# Antibody variants against gas vesicle protein K

Target, gas vesicle protein K from unclassified Candidatus Rokubacteria (possibly a single domain): MEALREELERRVDGVTSRWNANPEDVQRSVAKLVLTLVEFLRKLFERQALRRMEAKTLTPDQTEAIGLALMRLEETIQDMAKRFDLAPEDLNLDLGPLGRLT

Starting antibody Fv: VH: EVQLVQSGAEVKKPGSSVKVSCKASGYSFKYQAISWVRQAPGQGLEWMGVILPGNGRTNYAQKFQGRVTITADESTSTAYMELSSLRSEDTAVYYCARNALGFSSLLNYWGQGTLVTVSS VL: NFMLTQPHSVSESPGKTVTISCTRSSGNIGSNDVQWYQQRPGSAPTTVIYENDQRPSGVPDRFSGSIDSSSNSASLTISGLKTEDEADYYCQSLDSSLHEYVFGGGTKLTVL

Structure prediction before any mutation:
Amino acid sequence: MEALREELERRVDGVTSRWNANPEDVQRSVAKLVLTLVEFLRKLFERQALRRMEAKTLTPDQTEAIGLALMRLEETIQDMAKRFDLAPEDLNLDLGPLGRLT
Amino acid sequence: EVQLVQSGAEVKKPGSSVKVSCKASGYSFKYQAISWVRQAPGQGLEWMGVILPGNGRTNYAQKFQGRVTITADESTSTAYMELSSLRSEDTAVYYCARNALGFSSLLNYWGQGTLVTVSS
Amino acid sequence: NFMLTQPHSVSESPGKTVTISCTRSSGNIGSNDVQWYQQRPGSAPTTVIYENDQRPSGVPDRFSGSIDSSSNSASLTISGLKTEDEADYYCQSLDSSLHEYVFGGGTKLTVL
Repeated sequence: MEALREELERRVDGVTSRWNANPEDVQRSVAKLVLTLVEFLRKLFERQALRRMEAKTLTPDQTEAIGLALMRLEETIQDMAKRFDLAPEDLNLDLGPLGRLT
Repeated sequence: EVQLVQSGAEVKKPGSSVKVSCKASGYSFKYQAISWVRQAPGQGLEWMGVILPGNGRTNYAQKFQGRVTITADESTSTAYMELSSLRSEDTAVYYCARNALGFSSLLNYWGQGTLVTVSS
Repeated sequence: NFMLTQPHSVSESPGKTVTISCTRSSGNIGSNDVQWYQQRPGSAPTTVIYENDQRPSGVPDRFSGSIDSSSNSASLTISGLKTEDEADYYCQSLDSSLHEYVFGGGTKLTVL
């Protein structure tokens, strides 16, 4: 938890320092900040869901629903990133062994 | 109950190809990735690549890039691994394993393994 | 990219405690979760630890995992050793730069 908070603070500072650019860079920087935060929340949700699955406290239907939701959320984050000309490395997006999305 | 059932052992000649199947049951096939891992006799585990059946995305370990092809058939809930240009050092037990939920690094269920022997 | 180095073998008596190390050659051990698998002869691997220190349902609490940033390593500790614990043990992590899973070389545990 402490390490995640510190990482988020570093990323926020990096984004806000670039806001002295033109208005188009401001929009892109705000999008980067928001998507970075959403990506961290996605990872936290994924870890909690995995722990429930491995503890066998999820039904098969719940496991399927969560799998679909995580897949759709990841796709949405990437689609939004493309709209603002952000690459996966700009968001520190960890796709594991499926990291090649092209 | 989650199960991964693999095709039977194969004996192949050098230069040929092998295609191993992995039939999944007990979970929703398209939302959890399948990895392939091999183990040469008396040796350790070696990751070969992965597929996400729902959209067909794959990634291959650099060592196998160009020789391995991983596919999935949603209608039969079956993943396949094909290794071409076989050499004697490709003699190994080949496992399929389910990647756990999302993009986690856990391989939480494994097939029984398929022995592929490459000999002249 | 990095390697995970494990001792080739360890042995200990029933009832005692053994620790199996898994040292990451470059980058930080804490950057990617470490899994531990047990493989008995003739069988597929099974999970004993995931996410550094988590046990799946059904794995006895005498199995524990940890990481240590100062030595850049992960450890699997098995207390109250039983003869049924005799197996090969593999650590595994993700190489984020290559998008590949990395396994340690494996450790043969002998229970004397």

The site spans a charged helical stretch from Arg42 to Glu54, a second helical stretch where Leu70 and Met71 lie among glutamates, and a loop around Pro97 and Leu98. Antibody residues are prefixed H: (heavy) or L: (light), target residues have no prefix, and numbering is sequential along each chain. Every structure and binding effect described here is computed, not measured.

## Design 1

H:Asn55 in CDR-H2 only grazes Met71 and Glu75. What does H:Asn55Arg do?

Prediction: This design is expected to be a stronger binder than the start and becomes the current lead. The longer, positive side chain forms a salt bridge with Glu75, which probably outweighs the loss of the bridge between H:Arg57 and Glu74.

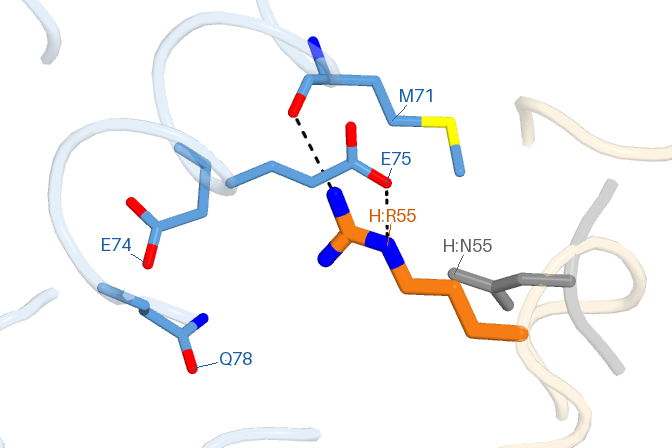
H:Asn55Arg beside Met71, Glu74 and Glu75, with the old side chain gray, the new one orange and target residues blue. Here and below, any dashes link polar atoms that lie close in one sampled model; the text goes by what most predictions agree on, which may be fewer bonds.

## Design 2

H:Gly26 in CDR-H1 brushes Glu64, while framework residue L:Tyr50 rests against Leu50, Arg51 and Glu54. How do H:Gly26Pro and L:Tyr50Thr fare together?

Prediction: The pair is expected to give a weaker binder than the current lead. Proline merely skims Pro60, and threonine makes no lasting contact. Losing the broad aromatic ring is a plausible cause, though neither mutation is tested alone.

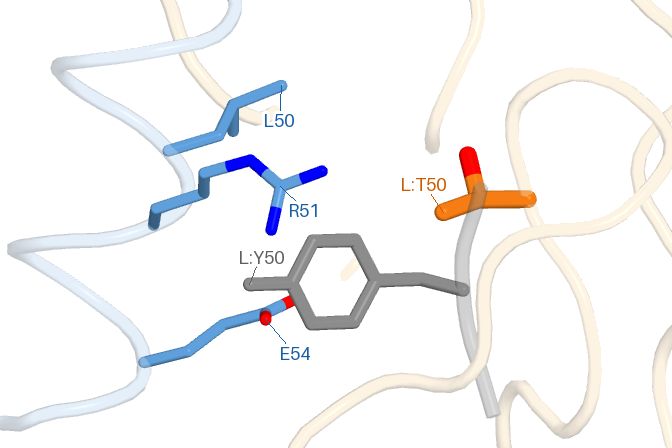
L:Tyr50Thr with Leu50, Arg51 and Glu54.

## Design 3

L:Tyr50 covers that same helical patch, and L:Leu94 in CDR-L3 touches Gly96 and Pro97. What about L:Tyr50Arg with L:Leu94Pro?

Prediction: A much weaker binder is expected. The complex cannot be modelled reliably, so no contacts explain why. Arginine might repel Arg51, or proline might distort CDR-L3.

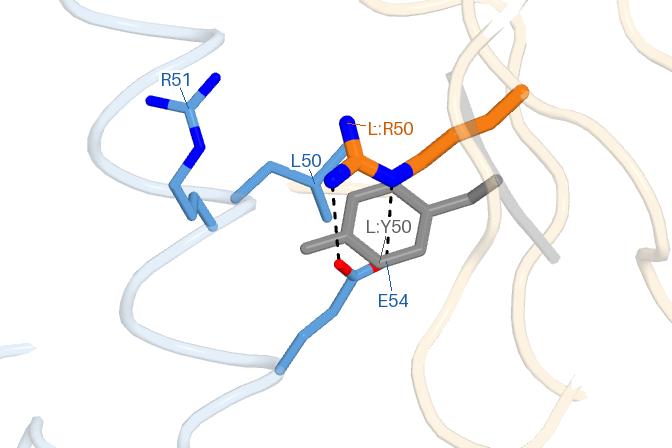
L:Tyr50Arg with Leu50, Arg51 and Glu54.

## Design 4

In CDR-H3, H:Gly102 hardly reaches Glu46, and H:Ser105 has no consistent partner. What follows from H:Gly102Pro and H:Ser105Thr?

Prediction: The result is expected to be a stronger binder, and both mutations join the current lead. Proline settles against Gly67 and Met71, while threonine brushes Gly96. Added packing and a stiffer loop may both help, but the mutations' shares cannot be separated.

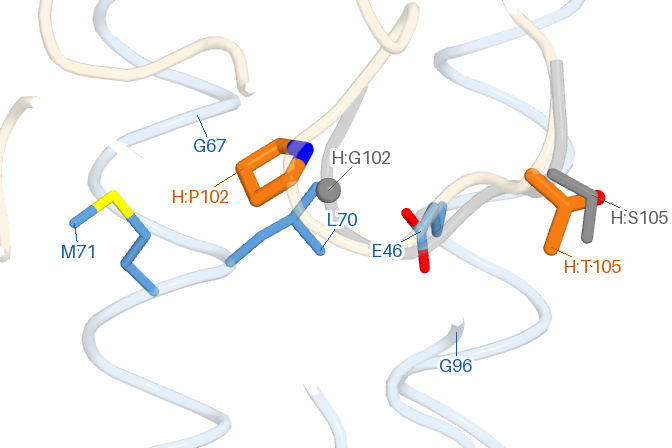
H:Gly102Pro and H:Ser105Thr near Glu46, Gly67, Met71 and Gly96.

## Design 5

H:Tyr31 in CDR-H1 lies across Glu64, Gly67, Leu68 and Met71, and H:Arg98 in CDR-H3 grazes Met53. What do H:Tyr31Lys and H:Arg98Trp change?

Prediction: This is expected to be a weaker binder. Lysine keeps only Leu68 and Met71, tryptophan finds no stable contact, and H:Tyr109 loses its hydrogen bond to Lys56. A slender lysine probably covers the helix less well than a ring.

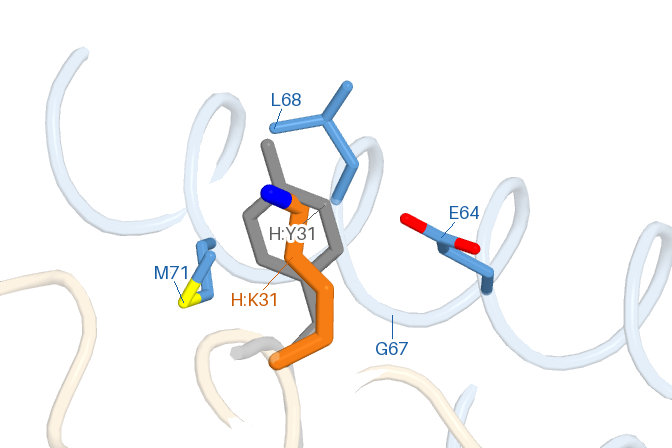
H:Tyr31Lys with Glu64, Gly67, Leu68 and Met71.

## Design 6

H:Arg55 touches Met71 and pairs with Glu75, though close to positive Arg72. L:His99 in CDR-L3 meets Pro97 and Gly99. How does H:Arg55Ser plus L:His99Leu compare?

Prediction: The combination is expected to be a weaker binder. Serine falls short of the target, and leucine shifts to Gly99 and Arg100. Given design 1, the missing salt bridge is the likelier cause.

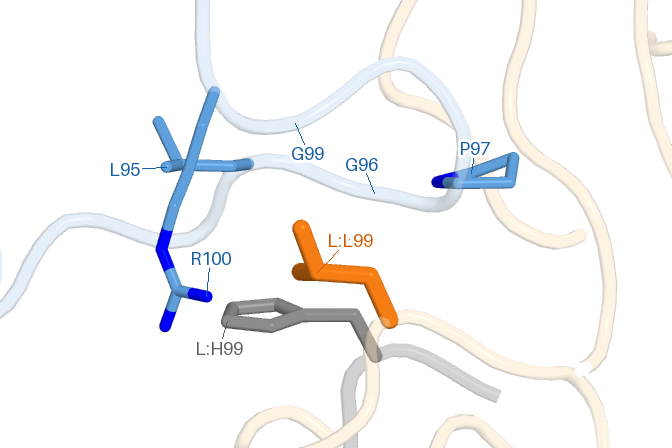
L:His99Leu beside Pro97, Gly99 and Arg100.

## Design 7

L:Glu51 in CDR-L2 forms salt bridges with Arg47 and Arg51 and touches Leu50. What is the effect of L:Glu51Lys?

Prediction: This mutation alone is expected to make a much weaker binder. Lysine still lies against Arg47 and Leu50, but the bridges vanish. Repulsion most likely replaces attraction at this basic patch.

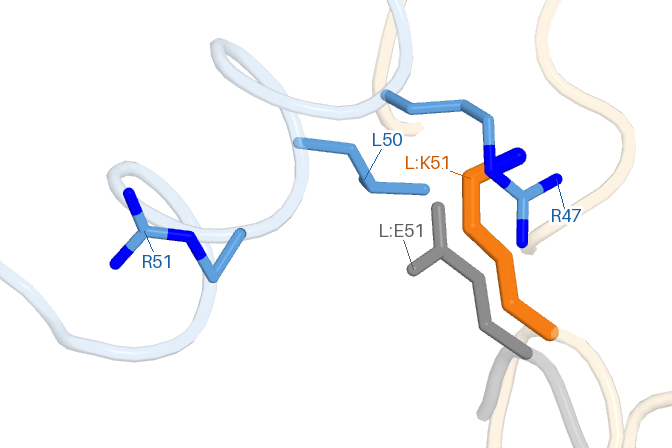
L:Glu51Lys with Arg47, Leu50 and Arg51.

## Design 8

H:Phe103 in CDR-H3 sits among Met71, Glu74, Leu95 and Leu98, its backbone hydrogen-bonded to Glu46. L:His99 touches Pro97 and Gly99. What happens with H:Phe103Trp and L:His99Tyr?

Prediction: The design is expected to be about as strong a binder as the current lead, which stays. Both rings keep the old contacts, with tryptophan adding packing against Arg42 and Glu46 and tyrosine against Arg100. Larger aromatics seem to fit without a net benefit.

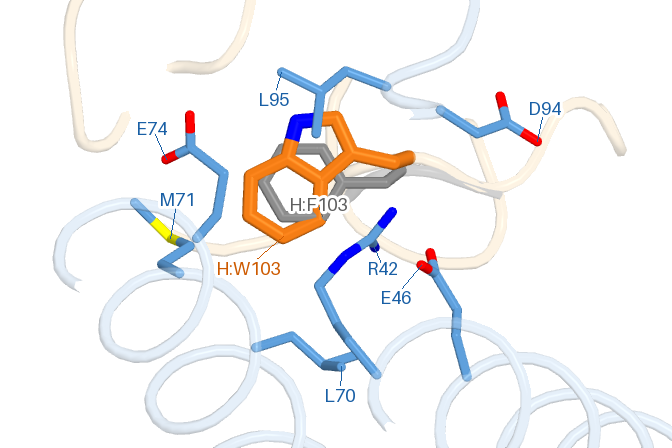
H:Phe103Trp among Arg42, Glu46, Met71, Glu74 and Leu95.

## Design 9

In CDR-H3, H:Asn99 skims Pro97, while H:Leu101 nestles among Glu46, Ala49, Leu50, Met53 and Leu70. What comes of H:Asn99Ile with H:Leu101Gly?

Prediction: It is expected to be a much weaker binder. No dependable binding geometry emerges, so the reason is conjecture: glycine may leave a gap between the helices and loosen the loop.

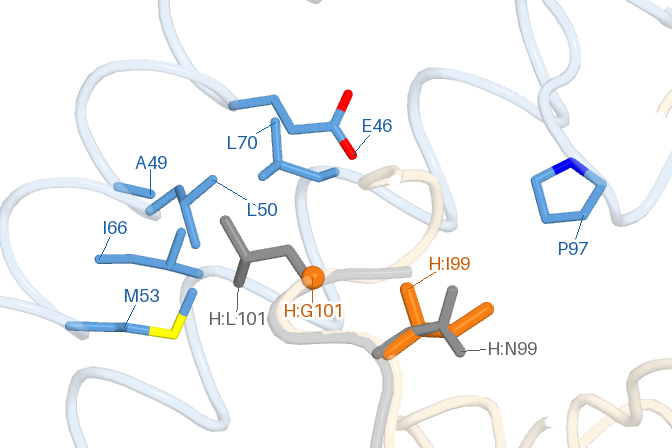
H:Leu101Gly and H:Asn99Ile near Glu46, Met53, Leu70 and Pro97.

## Design 10

H:Gln32 in CDR-H1 lightly touches Met53 and Thr63, and H:Pro102 rests on Gly67 and Met71. How do H:Gln32Leu and H:Pro102Ile perform?

Prediction: Together they are expected to yield a much weaker binder. Leucine holds no steady contact. Isoleucine reaches Leu70, Met71 and Leu95, and its backbone hydrogen-bonds to Glu46. These contacts do not explain the drop; proline's hold on the loop's shape may matter.

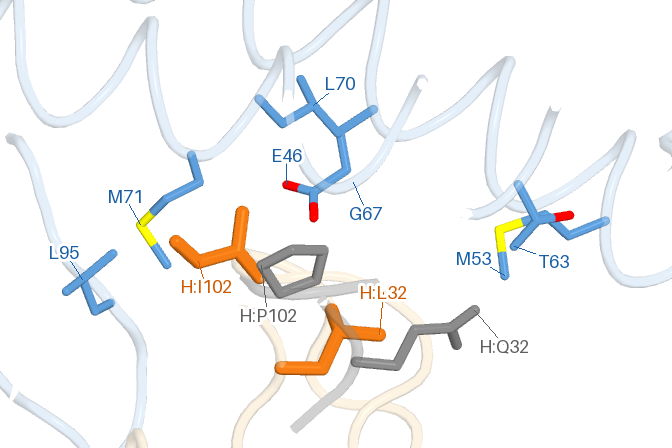
H:Pro102Ile and H:Gln32Leu near Met53, Thr63, Gly67, Leu70 and Met71.

## Design 11

H:Leu52 in CDR-H2 contacts Met71 and Leu98, and L:Pro56 in CDR-L2 grazes Glu54. What about H:Leu52Ile with L:Pro56Tyr?

Prediction: A much weaker binder is expected. Tyrosine lies against Glu54, but isoleucine loses Met71, and H:Arg57 loses its hydrogen bond to the Leu98 backbone. Branching nearer the backbone may unsettle CDR-H2, although removing the proline could also contribute.

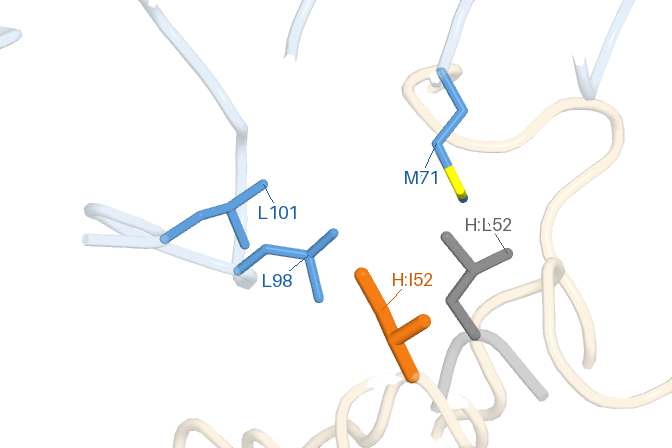
H:Leu52Ile beside target residues Met71, Leu98 and Leu101.

## Design 12

H:Phe103 spans Met71 and Glu74 on the helix and Leu95 and Leu98 on the loop. What does H:Phe103Ile do alone?

Prediction: The variant is expected to be a weaker binder. Isoleucine touches only Glu46 and Leu95, without the backbone hydrogen bond. Since tryptophan appears tolerated, this space probably suits a large, flat ring.

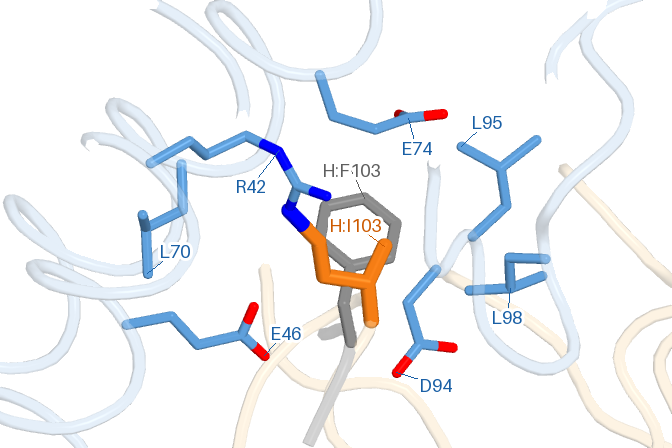
H:Phe103Ile with Glu46, Glu74, Leu95 and Leu98.

## Design 13

L:Leu94 meets Gly96 and Pro97, and L:His99 meets Pro97 and Gly99. What results from L:Leu94Gln and L:His99Tyr?

Prediction: A binder of similar strength is expected, and neither mutation is kept. Glutamine hydrogen-bonds to Asp94, while tyrosine contacts Pro97 and Arg100. The new polar contact may offset lost packing.

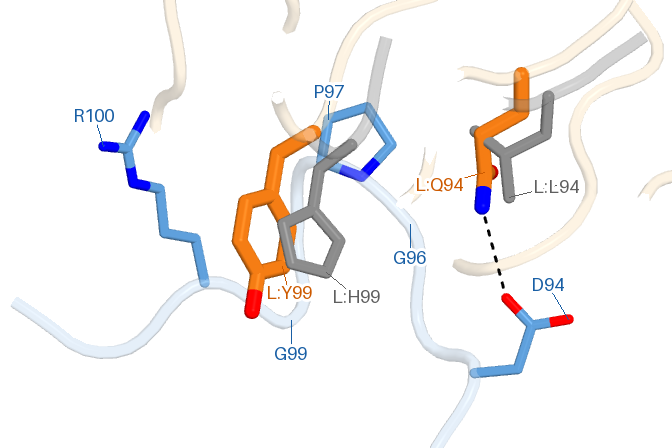
L:His99Tyr and L:Leu94Gln near Asp94, Pro97 and Arg100.

## Design 14

H:Asn108 in CDR-H3 hydrogen-bonds to Glu54, and L:His99 rests on Pro97 and Gly99. What if H:Asn108Ser accompanies L:His99Tyr?

Prediction: This pairing is expected to be a weaker binder. Serine keeps the Glu54 bond and tyrosine adds Arg100, but H:Tyr109 no longer bonds to Lys56. Because L:His99Tyr appears in two neutral designs, suspicion falls on serine, though the contacts offer no clear reason.

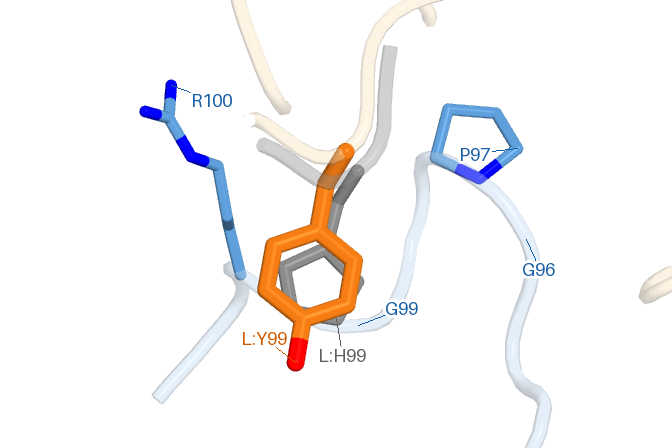
L:His99Tyr with Gly96, Pro97, Gly99 and Arg100.

## Design 15

H:Leu101 contacts Glu46, Ala49, Leu50, Met53 and Leu70, and L:Tyr101 in CDR-L3 lies on Pro97. How do H:Leu101His and L:Tyr101Phe fare?

Prediction: The design is expected to be a stronger binder and becomes the current lead. Histidine retains Glu46, Met53 and Leu70, and phenylalanine retains Pro97. The backbones of H:Phe103 and H:Ser104 lose their hydrogen bonds to Glu46, so the contacts do not readily explain the gain. A polar ring may suit the neighborhood of Glu46, but either mutation could be responsible.

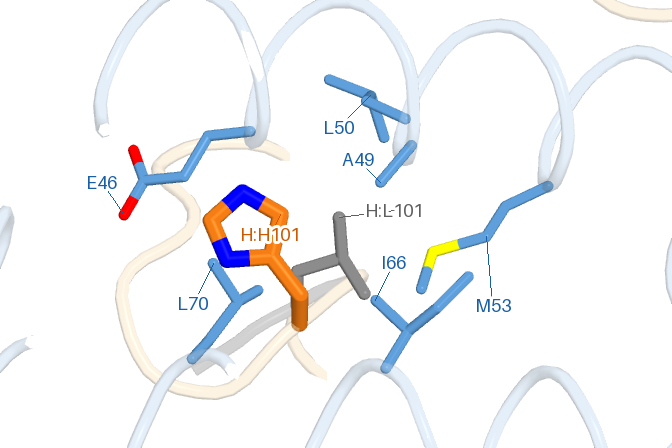
H:Leu101His among Glu46, Leu50, Met53 and Leu70.

## Design 16

H:Ser104 in CDR-H3 makes only glancing contact with Leu50 and Pro97. What does H:Ser104Trp bring?

Prediction: It is expected to produce a much weaker binder. Tryptophan reaches Glu74, Pro97 and Leu98, but H:Arg57 loses its salt bridge with Glu74 and H:Asn59 its hydrogen bond to Arg100. The bulky ring probably displaces these polar partners.

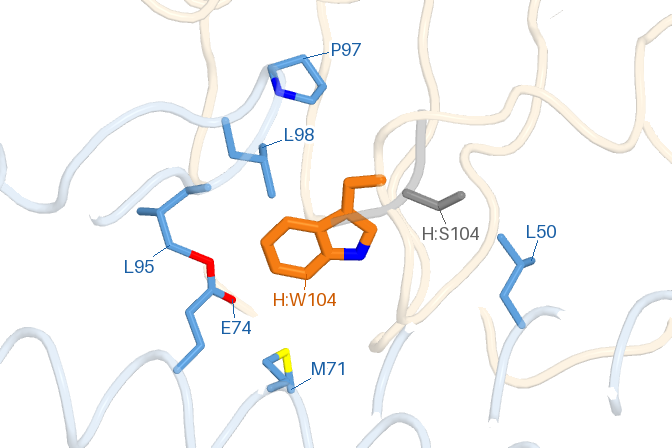
H:Ser104Trp with Leu50, Glu74, Pro97 and Leu98.

## Design 17

L:Gln54 in CDR-L2 leans on Arg51. How does L:Gln54Trp compare?

Prediction: It is expected to be a comparable binder, so the current lead stands. Tryptophan also touches just Arg51, suggesting that its extra surface goes unused.

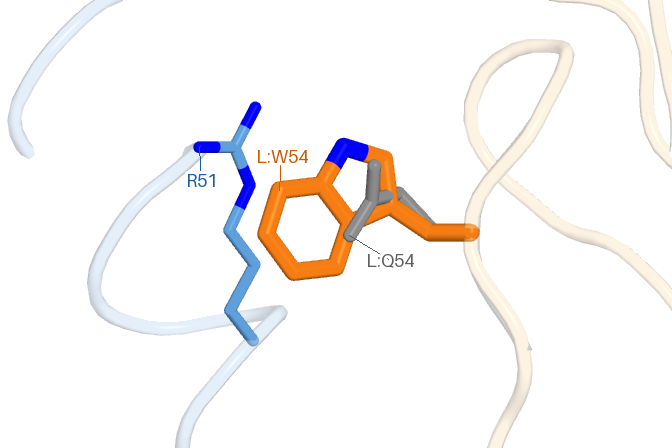
L:Gln54Trp beside Arg51.

## Which design ranks highest?

Design 15 does, and it is expected to be a much stronger binder than the start. It carries H:Asn55Arg, H:Leu101His, H:Gly102Pro, H:Ser105Thr and L:Tyr101Phe.

Its sequence: VH: EVQLVQSGAEVKKPGSSVKVSCKASGYSFKYQAISWVRQAPGQGLEWMGVILPGRGRTNYAQKFQGRVTITADESTSTAYMELSSLRSEDTAVYYCARNAHPFSTLLNYWGQGTLVTVSS VL: NFMLTQPHSVSESPGKTVTISCTRSSGNIGSNDVQWYQQRPGSAPTTVIYENDQRPSGVPDRFSGSIDSSSNSASLTISGLKTEDEADYYCQSLDSSLHEFVFGGGTKLTVL

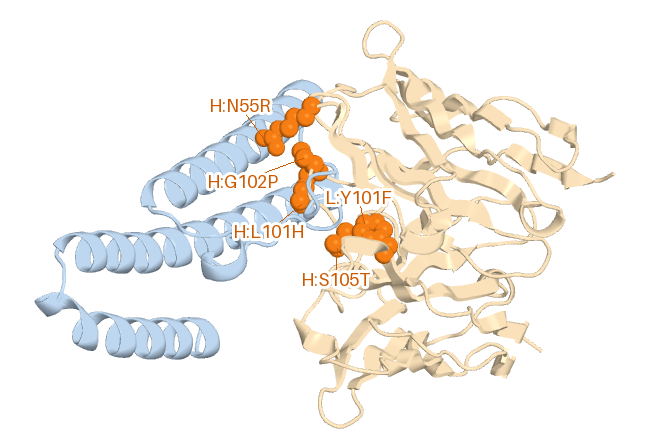
The final complex, with the target pale blue, the binder pale orange and side chains that differ from the start as orange spheres.

## What does this target want from a binder?

The predictions favor complementary charges on both flanks: H:Arg55 and H:Arg57 facing Glu75 and Glu74, and L:Glu51 facing Arg47 and Arg51. Between them, they favor a CDR-H3 with a space-filling H:His101, a rigid H:Pro102, an aromatic ring at H:103 and a small H:Ser104. Paired mutations suggest, less directly, keeping H:Tyr31, H:Leu52 and L:Tyr50 against the helices and H:Asn108 beside Glu54. L:54 and L:99 appear more permissive.

They argue against positive charge at L:51, bulk at H:104 and trimming the side chains that cover the helices. Added contacts alone do not reliably improve predicted binding, especially when they cost existing salt bridges or hydrogen bonds.